# Mutations in a minibinder designed against barnacle mannose-binding protein

The target was mannose-binding protein from Amphibalanus amphitrite.

Target sequence: MLIPDWLALTDGECFLPLVPPFSSMDADEAVQTCHFFGADVTLPEVLSAPSQERVHLLTGGNSAWLGLRRANSSSPWLWQGGRPANYTHWRDGQPYDTNGRDCVAMDRDGYWSNVDCNSYNYFVICYYKLA

Starting binder sequence: SSEEEELLERFEELAAELQESMEETYKEVRGKKDRKDRRKAFPRKLAKRNRSAREELMDILVELLEAL

A model of the two together, with the target as the first chain:
């Protein structure tokens, strides 16, 4: 049985990339679009190096939203489920502490950057993890 | 197993159907001039579509994840 590359199933996780035109959504719009599949389906949580590799492959060489967020520059980075980020793949020198960059994207090379939540420049991958 | 292969095939069919429905829904709202109107209309229209297929997809996904 072959699991297709667009459907990464492992360790109780599913990553489902959306095709264009969904690359014109800010972080909140992307979350609401993923909720179409189910209330617990949201932006990717990258909890391990294997998941990092899978998400990077699914981006197809584009930048993509991650489900990591903070309330402000003084707040911790939390995944959508409230869990702190133990595994990280930050670009060297990031996250920046500056206000207004409280969302996270995976760059084309796989490293994470903190970015403006109102940006429209990122692909959408939807994510589900078994409870 | 052949049961898991059948579930995966059904999941792929449903995922493709739902992505096509999302694309059609986006086309219905992309003509609105105001970005705020598009941002409101798109999730509202999506919420009305494909309820049975969305429920079946998630049931299958849970079963596949538990088996694999």
């Amino acid at each position: 049985m072959l699991i297709p590359d667009w459907l990464a199933l492992t360790d109780g996780e599913c990553f489902l990339p959306l095709v264009p035109p969904f690359s014109s959504m800010d972080a909140d719009e992307a979350v609401q679009t993923c909720h179409f599949f189910g209330a617990d389906v949201t932006l990717p949580e990258v909890l391990s190096a294997p998941s990092q590799e899978r998400v990077h492959l699914l981006t197809g060489g584009n930048s993509a939203w991650l489900g990591l967020r903070r309330a402000n520059s003084s707040s911790p980075w939390l995944w959508q489920g409230g869990r702190p980020a133990n595994y990280t793949h930050w670009r060297d020198g990031q996250p920046y502490d500056t206000n207004g960059r409280d969302c996270v994207a995976m760059d084309r090379d796989g490293y994470w950057s903190n970015v403006d939540c109102n940006s429209y420049n990122y692909f959408v991958i939807c994510y589900y993890k078994l409870a | 197993s052949s049961e898991e292969e059948e579930l995966l095939e059904r999941f792929e069919e449903l995922a493709a159907e739902l992505q096509e429905s999302m694309e059609e829904t986006y086309k219905e709202v992309r003509g609105k001039k105001d970005r705020k109107d598009r941002r409101k209309a798109f999730p509202r229209k999506l919420a009305k579509r494909n309820r049975s297929a969305r429920e079946e997809l998630m049931d299958i996904l849970v079963e596949l994840l538990e088996a694999l």

All structures were computed, and every effect on binding reflects a model's assessment of the interface rather than a measurement.

Round 1. Leu61→Met, in the binder's third helix, came out behind the starting design in the prediction. Both side chains lay against target Cys14 and Tyr128, so the contacts did not explain the loss. Branched leucine may have filled this hydrophobic spot better than flexible methionine. The starting design remained the current lead.

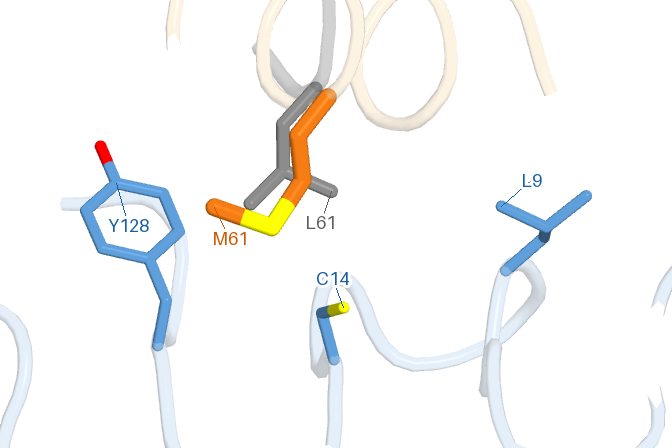
Leu61→Met near target Leu9, Cys14 and Tyr128, with the old side chain gray, the new one orange and target residues blue. These views use one predicted model apiece and draw its polar contacts as dashes; the discussion ignores those that don't recur across predictions.

Round 2. Met22→Tyr, in the binder's first helix, gave a large predicted loss and was discarded. Methionine had nestled among target Leu18, Phe22, Phe36 and Phe37, whereas the tyrosine variant could not be placed on the target with confidence. A rigid ring with a polar hydroxyl was probably hard to accommodate in this nonpolar cluster.

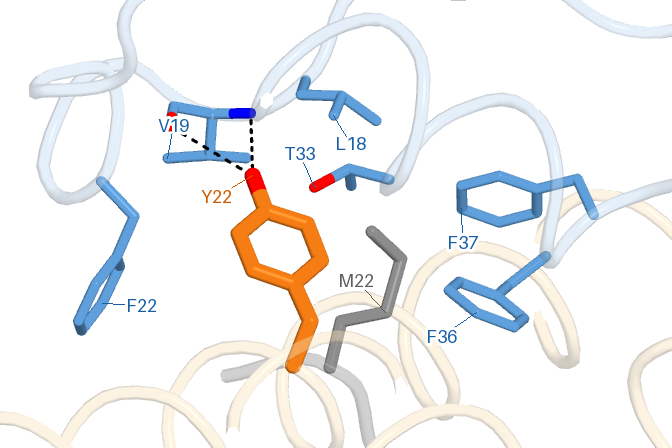
Met22→Tyr with target Leu18, Phe22, Phe36 and Phe37.

Round 3. With Leu8→Tyr, early in the first helix, predicted binding was weaker. Leucine had only grazed target Leu7, while tyrosine reached Ile3 and Pro4 near the target's N-terminus. The added contact with this loop brought no benefit, for reasons that were unclear, and leucine was kept.

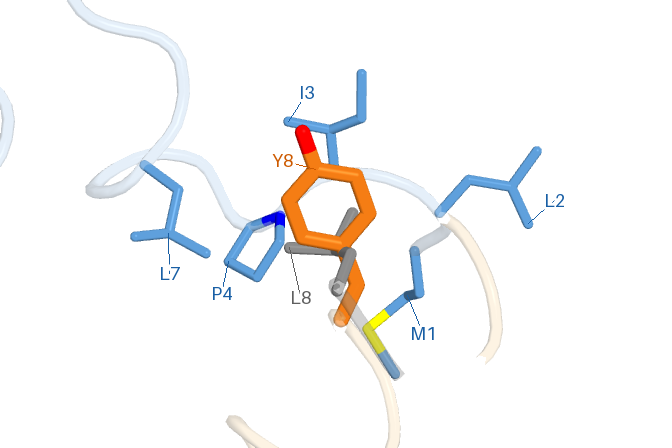
Leu8→Tyr beside target Ile3, Pro4 and Leu7.

Round 4. Arg39→Phe, in the second helix, was predicted to impair binding and was dropped. Arginine had formed a salt bridge with target Asp26 and rested against Glu29. Phenylalanine touched target Glu29 and Gln32 but could not pair with an acid. Binder Leu18 also lost contact with target Phe36 and Phe37, so the cost may have combined a missing charge pair with looser hydrophobic packing.

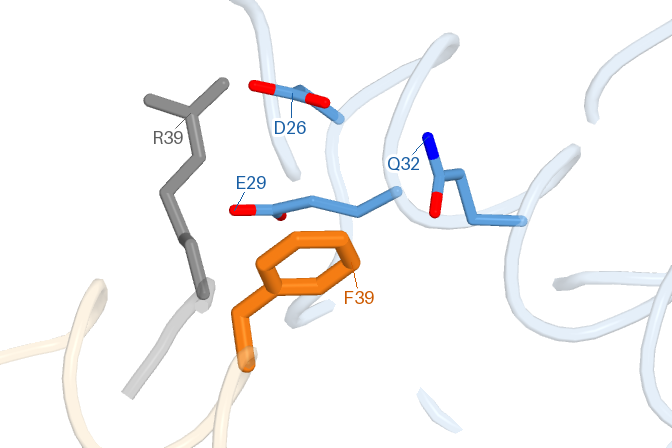
Arg39→Phe with target Asp26, Glu29 and Gln32.

Round 5. Leu8→Arg came out behind the current lead in the prediction. Where leucine had brushed target Leu7, arginine lay against that residue and hydrogen-bonded to its backbone, while binder Leu65 lost contact with target Glu13. As with tyrosine, extra contact from position 8 did not pay, perhaps because a larger, more polar side chain suited this mostly nonpolar loop poorly. Leucine again stayed.

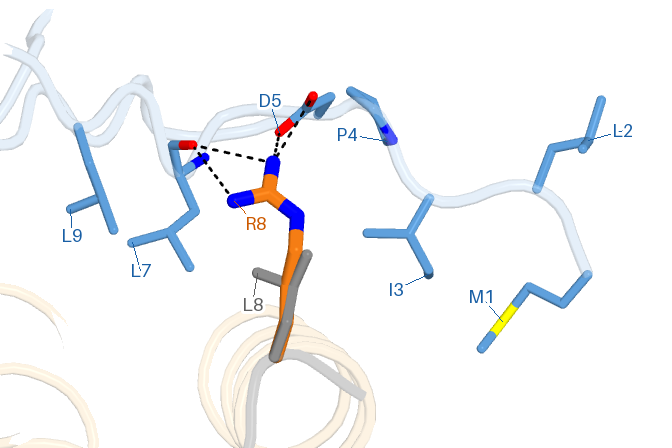
Leu8→Arg near target Ile3, Pro4 and Leu7.

Round 6. Tyr26→Trp, in the first helix, produced a predicted gain. Tyrosine had made only marginal contact with target Phe22, whereas tryptophan lay against target Met25 and Glu29, its broader ring plausibly covering surface that tyrosine had not. Elsewhere, binder Ser21 met target Phe36 and binder Arg39 hydrogen-bonded to target Asn118, although binder Met22 moved away from target Leu18 and Phe37. This variant became the current lead.

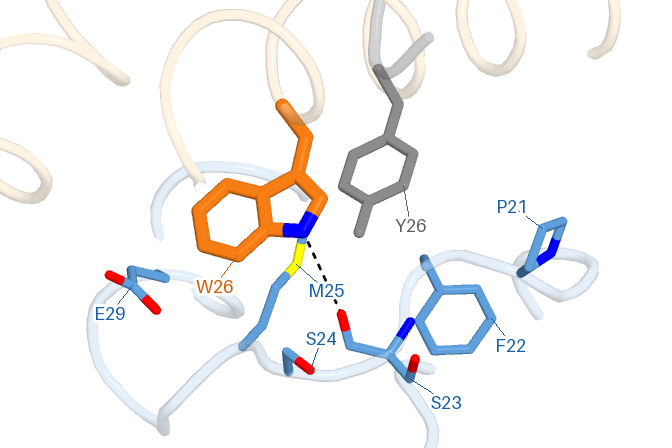
Tyr26→Trp with target Phe22, Met25 and Glu29.

Round 7. Leu18→Met, in the binder's first helix, made predicted binding much weaker and was not kept. Methionine touched target Phe36 and Phe37, just as leucine had, though binder Ser21 lost its contact with target Phe36. These modest differences hardly accounted for so large a loss. Leucine's branched shape may have mattered for the fit against the two rings.

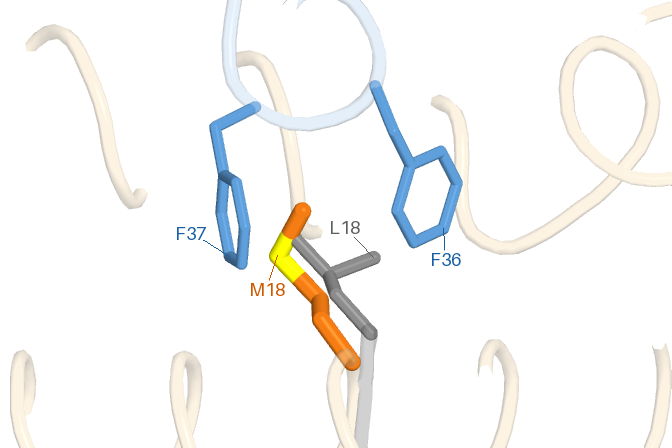
Leu18→Met against target Phe36 and Phe37.

Round 8. Trp26→Gln fell far behind the current lead in the prediction. Tryptophan had covered target Met25 and Glu29, but with glutamine no reliable binding mode emerged. A smaller, polar side chain presumably could not replace the broad face of the ring, and tryptophan was retained.

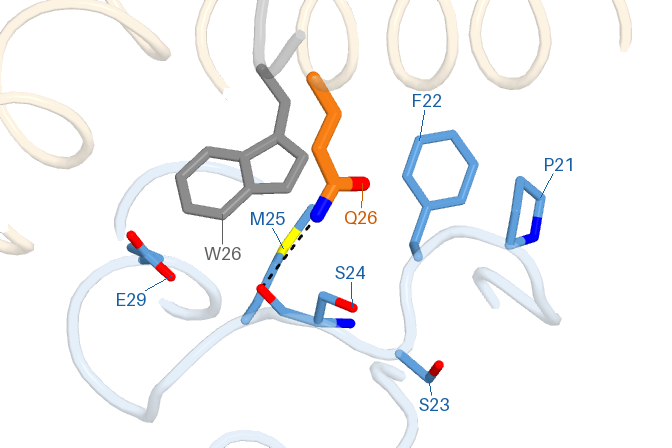
Trp26→Gln near target Phe22, Met25 and Glu29.

Round 9. Arg49→Ile, in the loop between the second and third helices, was predicted to be harmless but no improvement. Both residues leaned on target Phe36, suggesting that this contact needed an aliphatic surface more than a charge. Binder Met22 regained target Phe37 as binder Leu18 lost it. The current lead kept its arginine.

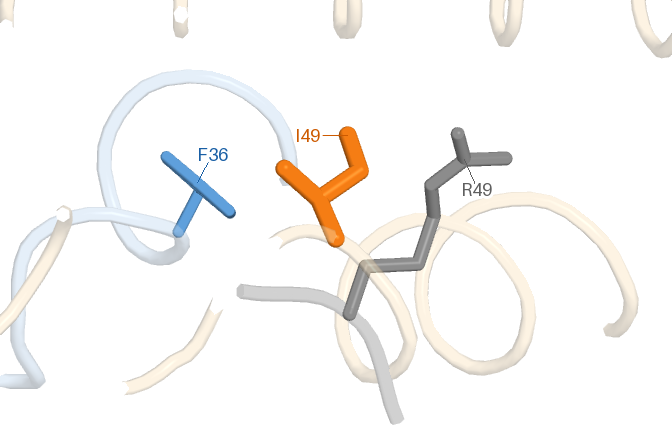
Arg49→Ile beside target Phe36.

Round 10. For Trp26→Met, the predicted loss was large. Methionine preserved the contact with target Met25 but not that with Glu29. Binder Ser21 also parted from target Phe36, and binder Met58 from target Gly38. Taken with the tyrosine and glutamine results, this suggested that position 26 needed a broad aromatic ring and that hydrophobicity alone was insufficient. Tryptophan stayed.

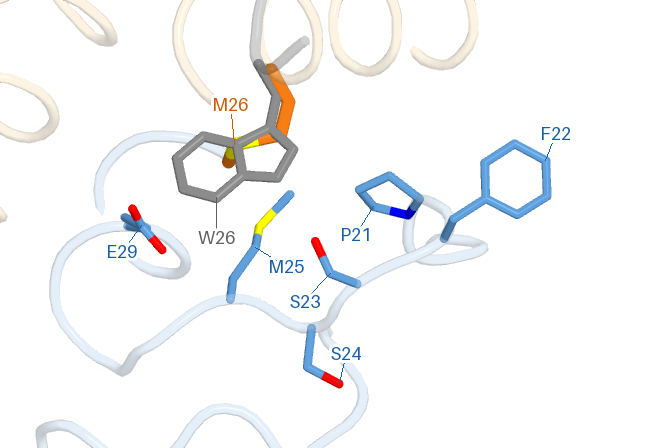
Trp26→Met with target Met25 and Glu29.

Round 11. Leu18→Tyr was predicted to be strongly harmful and was set aside. Leucine had sat against target Phe36 and Phe37, whereas the tyrosine variant yielded no trustworthy complex. The ring may have been too bulky for this spot, although the earlier methionine result implied that shape mattered as well as size.

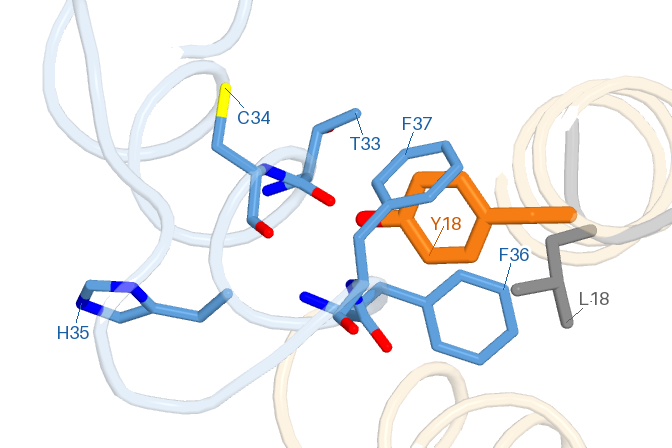
Leu18→Tyr, laid onto the earlier design's pose, near target Thr33, Phe36 and Phe37.

Round 12. With Leu57→Phe, in the third helix, predicted binding was stronger. Both residues contacted target Phe37, but phenylalanine offered a larger surface and the possibility of ring-to-ring packing. Further along the helix, binder Leu65 picked up target Glu13 and Cys14, which suggested that the helix had settled more closely on the target. Phe57 joined Trp26 in the current lead.

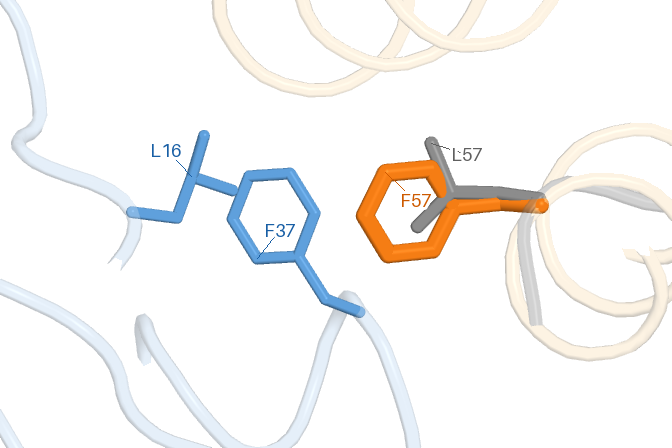
Leu57→Phe with target Leu16 and Phe37.

Round 13. Leu18→Phe came out far behind in the prediction and was rejected. The ring still met target Phe36 and Phe37, but neighboring contacts rearranged. Binder Met22 gained target Leu18 and Phe37, while binder Glu12, Gln19 and Glu23 lost target Trp6, Leu18 and Phe22, respectively. The first helix may have shifted to make room. Methionine, tyrosine and phenylalanine had all fared poorly here, pointing to a specific preference for leucine's shape.

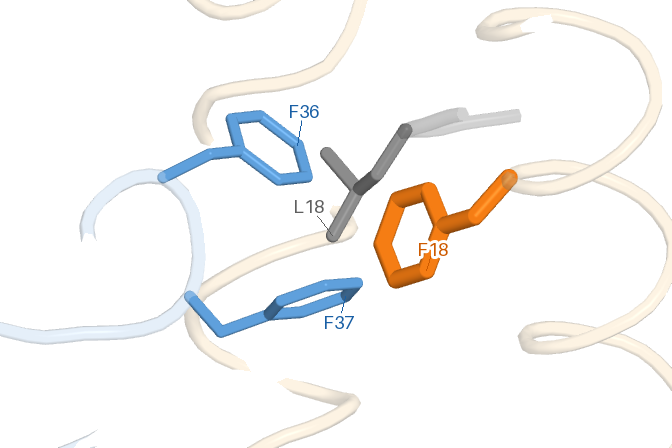
Leu18→Phe against target Phe36 and Phe37.

Round 14. Leu65→His, near the end of the third helix, was predicted to impair binding severely. Leucine had fitted among target Leu9, Gly12, Glu13, Cys14, Tyr128 and Leu130. Histidine held on to only Leu9, Gly12 and Leu130, and binder Val62 also lost target Tyr128. The polar ring apparently sat less deeply in this largely hydrophobic pocket, and leucine was kept.

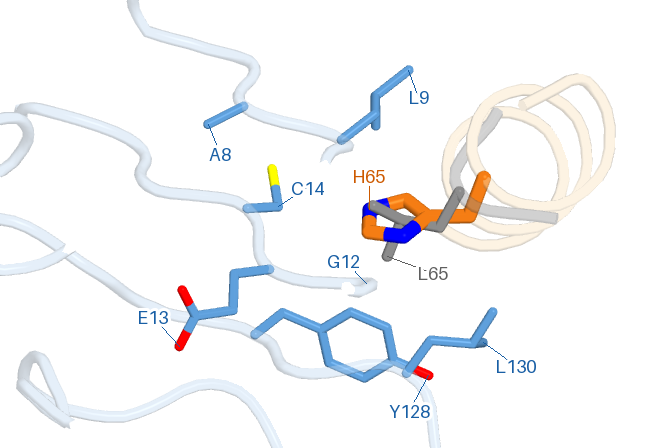
Leu65→His among target Leu9, Gly12, Glu13, Cys14, Tyr128 and Leu130.

Round 15. Arg35→Phe, in the second helix, led to a predicted loss and was not carried forward. Arginine had made a salt bridge with target Asp26 and touched Asn118, whereas phenylalanine scarcely reached Asp26 and Glu29. As at binder position 39, a neutral ring seemed a poor substitute for a positive charge facing this acidic patch.

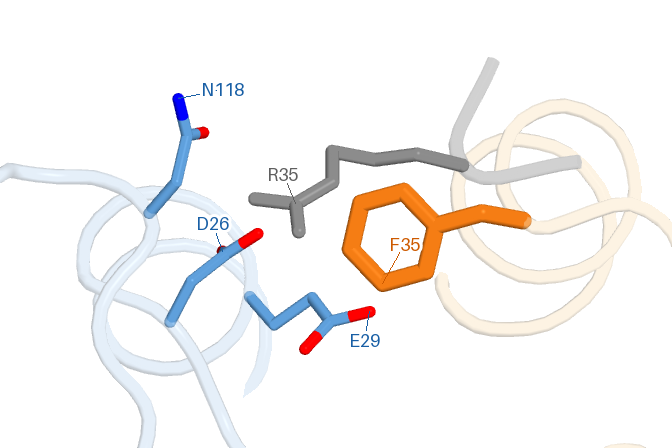
Arg35→Phe near target Asp26, Glu29 and Asn118.

Round 16. Arg49→Tyr left predicted binding much weaker. Tyrosine contacted target Phe36 as arginine had, but binder Asn50 lost that residue, and binder Met22 and Phe42 changed partners on the target. Since isoleucine had been tolerated, the missing charge was an unlikely cause. The bulky ring may instead have disturbed the binder's loop. Arginine remained.

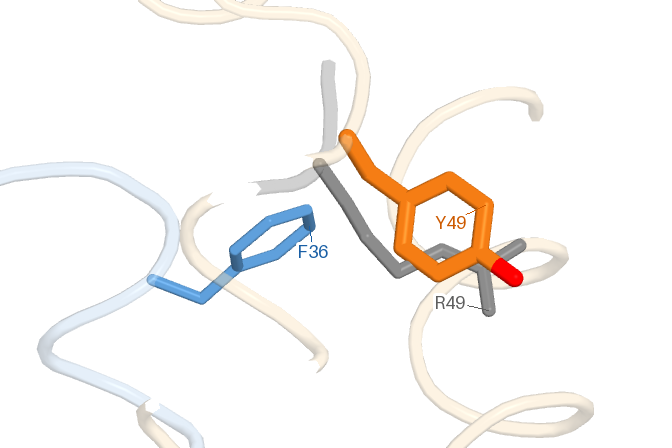
Arg49→Tyr beside target Phe36.

Round 17. Pro43→Gly, in the second helix, was predicted to be helpful. Proline had pressed against target Gln32, which glycine hardly touched. Meanwhile, binder Arg39 gained contact with target Glu29, and binder Arg54 hydrogen-bonded to the backbone of target Phe36. Removing the rigid proline ring may have let the surrounding residues settle into better positions. The mutation was kept.

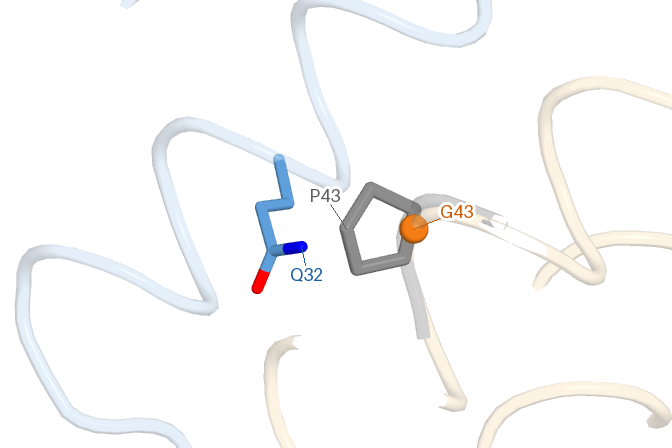
Pro43→Gly next to target Gln32.

The best design overall carried Tyr26→Trp/Pro43→Gly/Leu57→Phe. It came out far ahead of the starting design in the prediction, and its interface was modelled with confidence.

Final binder sequence: SSEEEELLERFEELAAELQESMEETWKEVRGKKDRKDRRKAFGRKLAKRNRSAREEFMDILVELLEAL

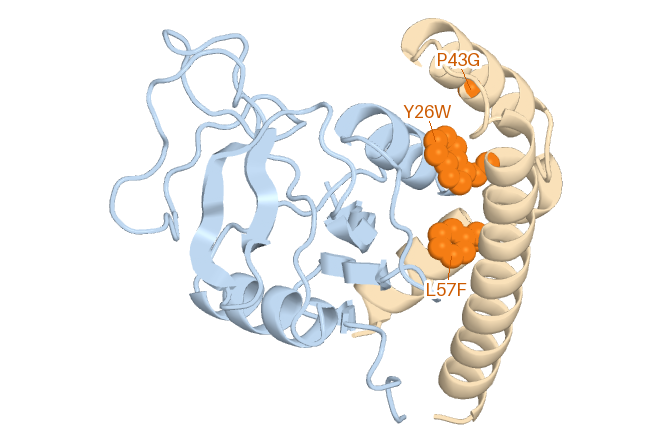
The whole final complex, with the target pale blue, the binder pale orange and the side chains that differ from the start as orange spheres.

The predictions favored a binder that enclosed target Phe36 and Phe37 in well-fitted hydrophobic side chains: leucine at binder position 18, methionine at 22 and phenylalanine at 57, supported by Leu46 and Met58. On the neighboring surface around target Cys14, Tyr128 and Leu130, they favored leucines at binder positions 61 and 65. Target Met25 and Glu29 were best covered by tryptophan at binder position 26, while the acidic patch around target Asp26 called for arginines at binder positions 35 and 39. Glycine was preferred to proline at binder position 43, and position 49 accepted either arginine or isoleucine.

The predictions argued against aromatic rings at binder positions 18, 22 and 49, methionine in place of Leu18 or Leu61, histidine at 65, smaller non-aromatic residues at 26, and loss of the positive charge at 35 or 39. Tyrosine and arginine at position 8 were also disfavored despite their added contacts. Throughout, a side chain's shape and charge appeared to matter more than how many target residues it touched.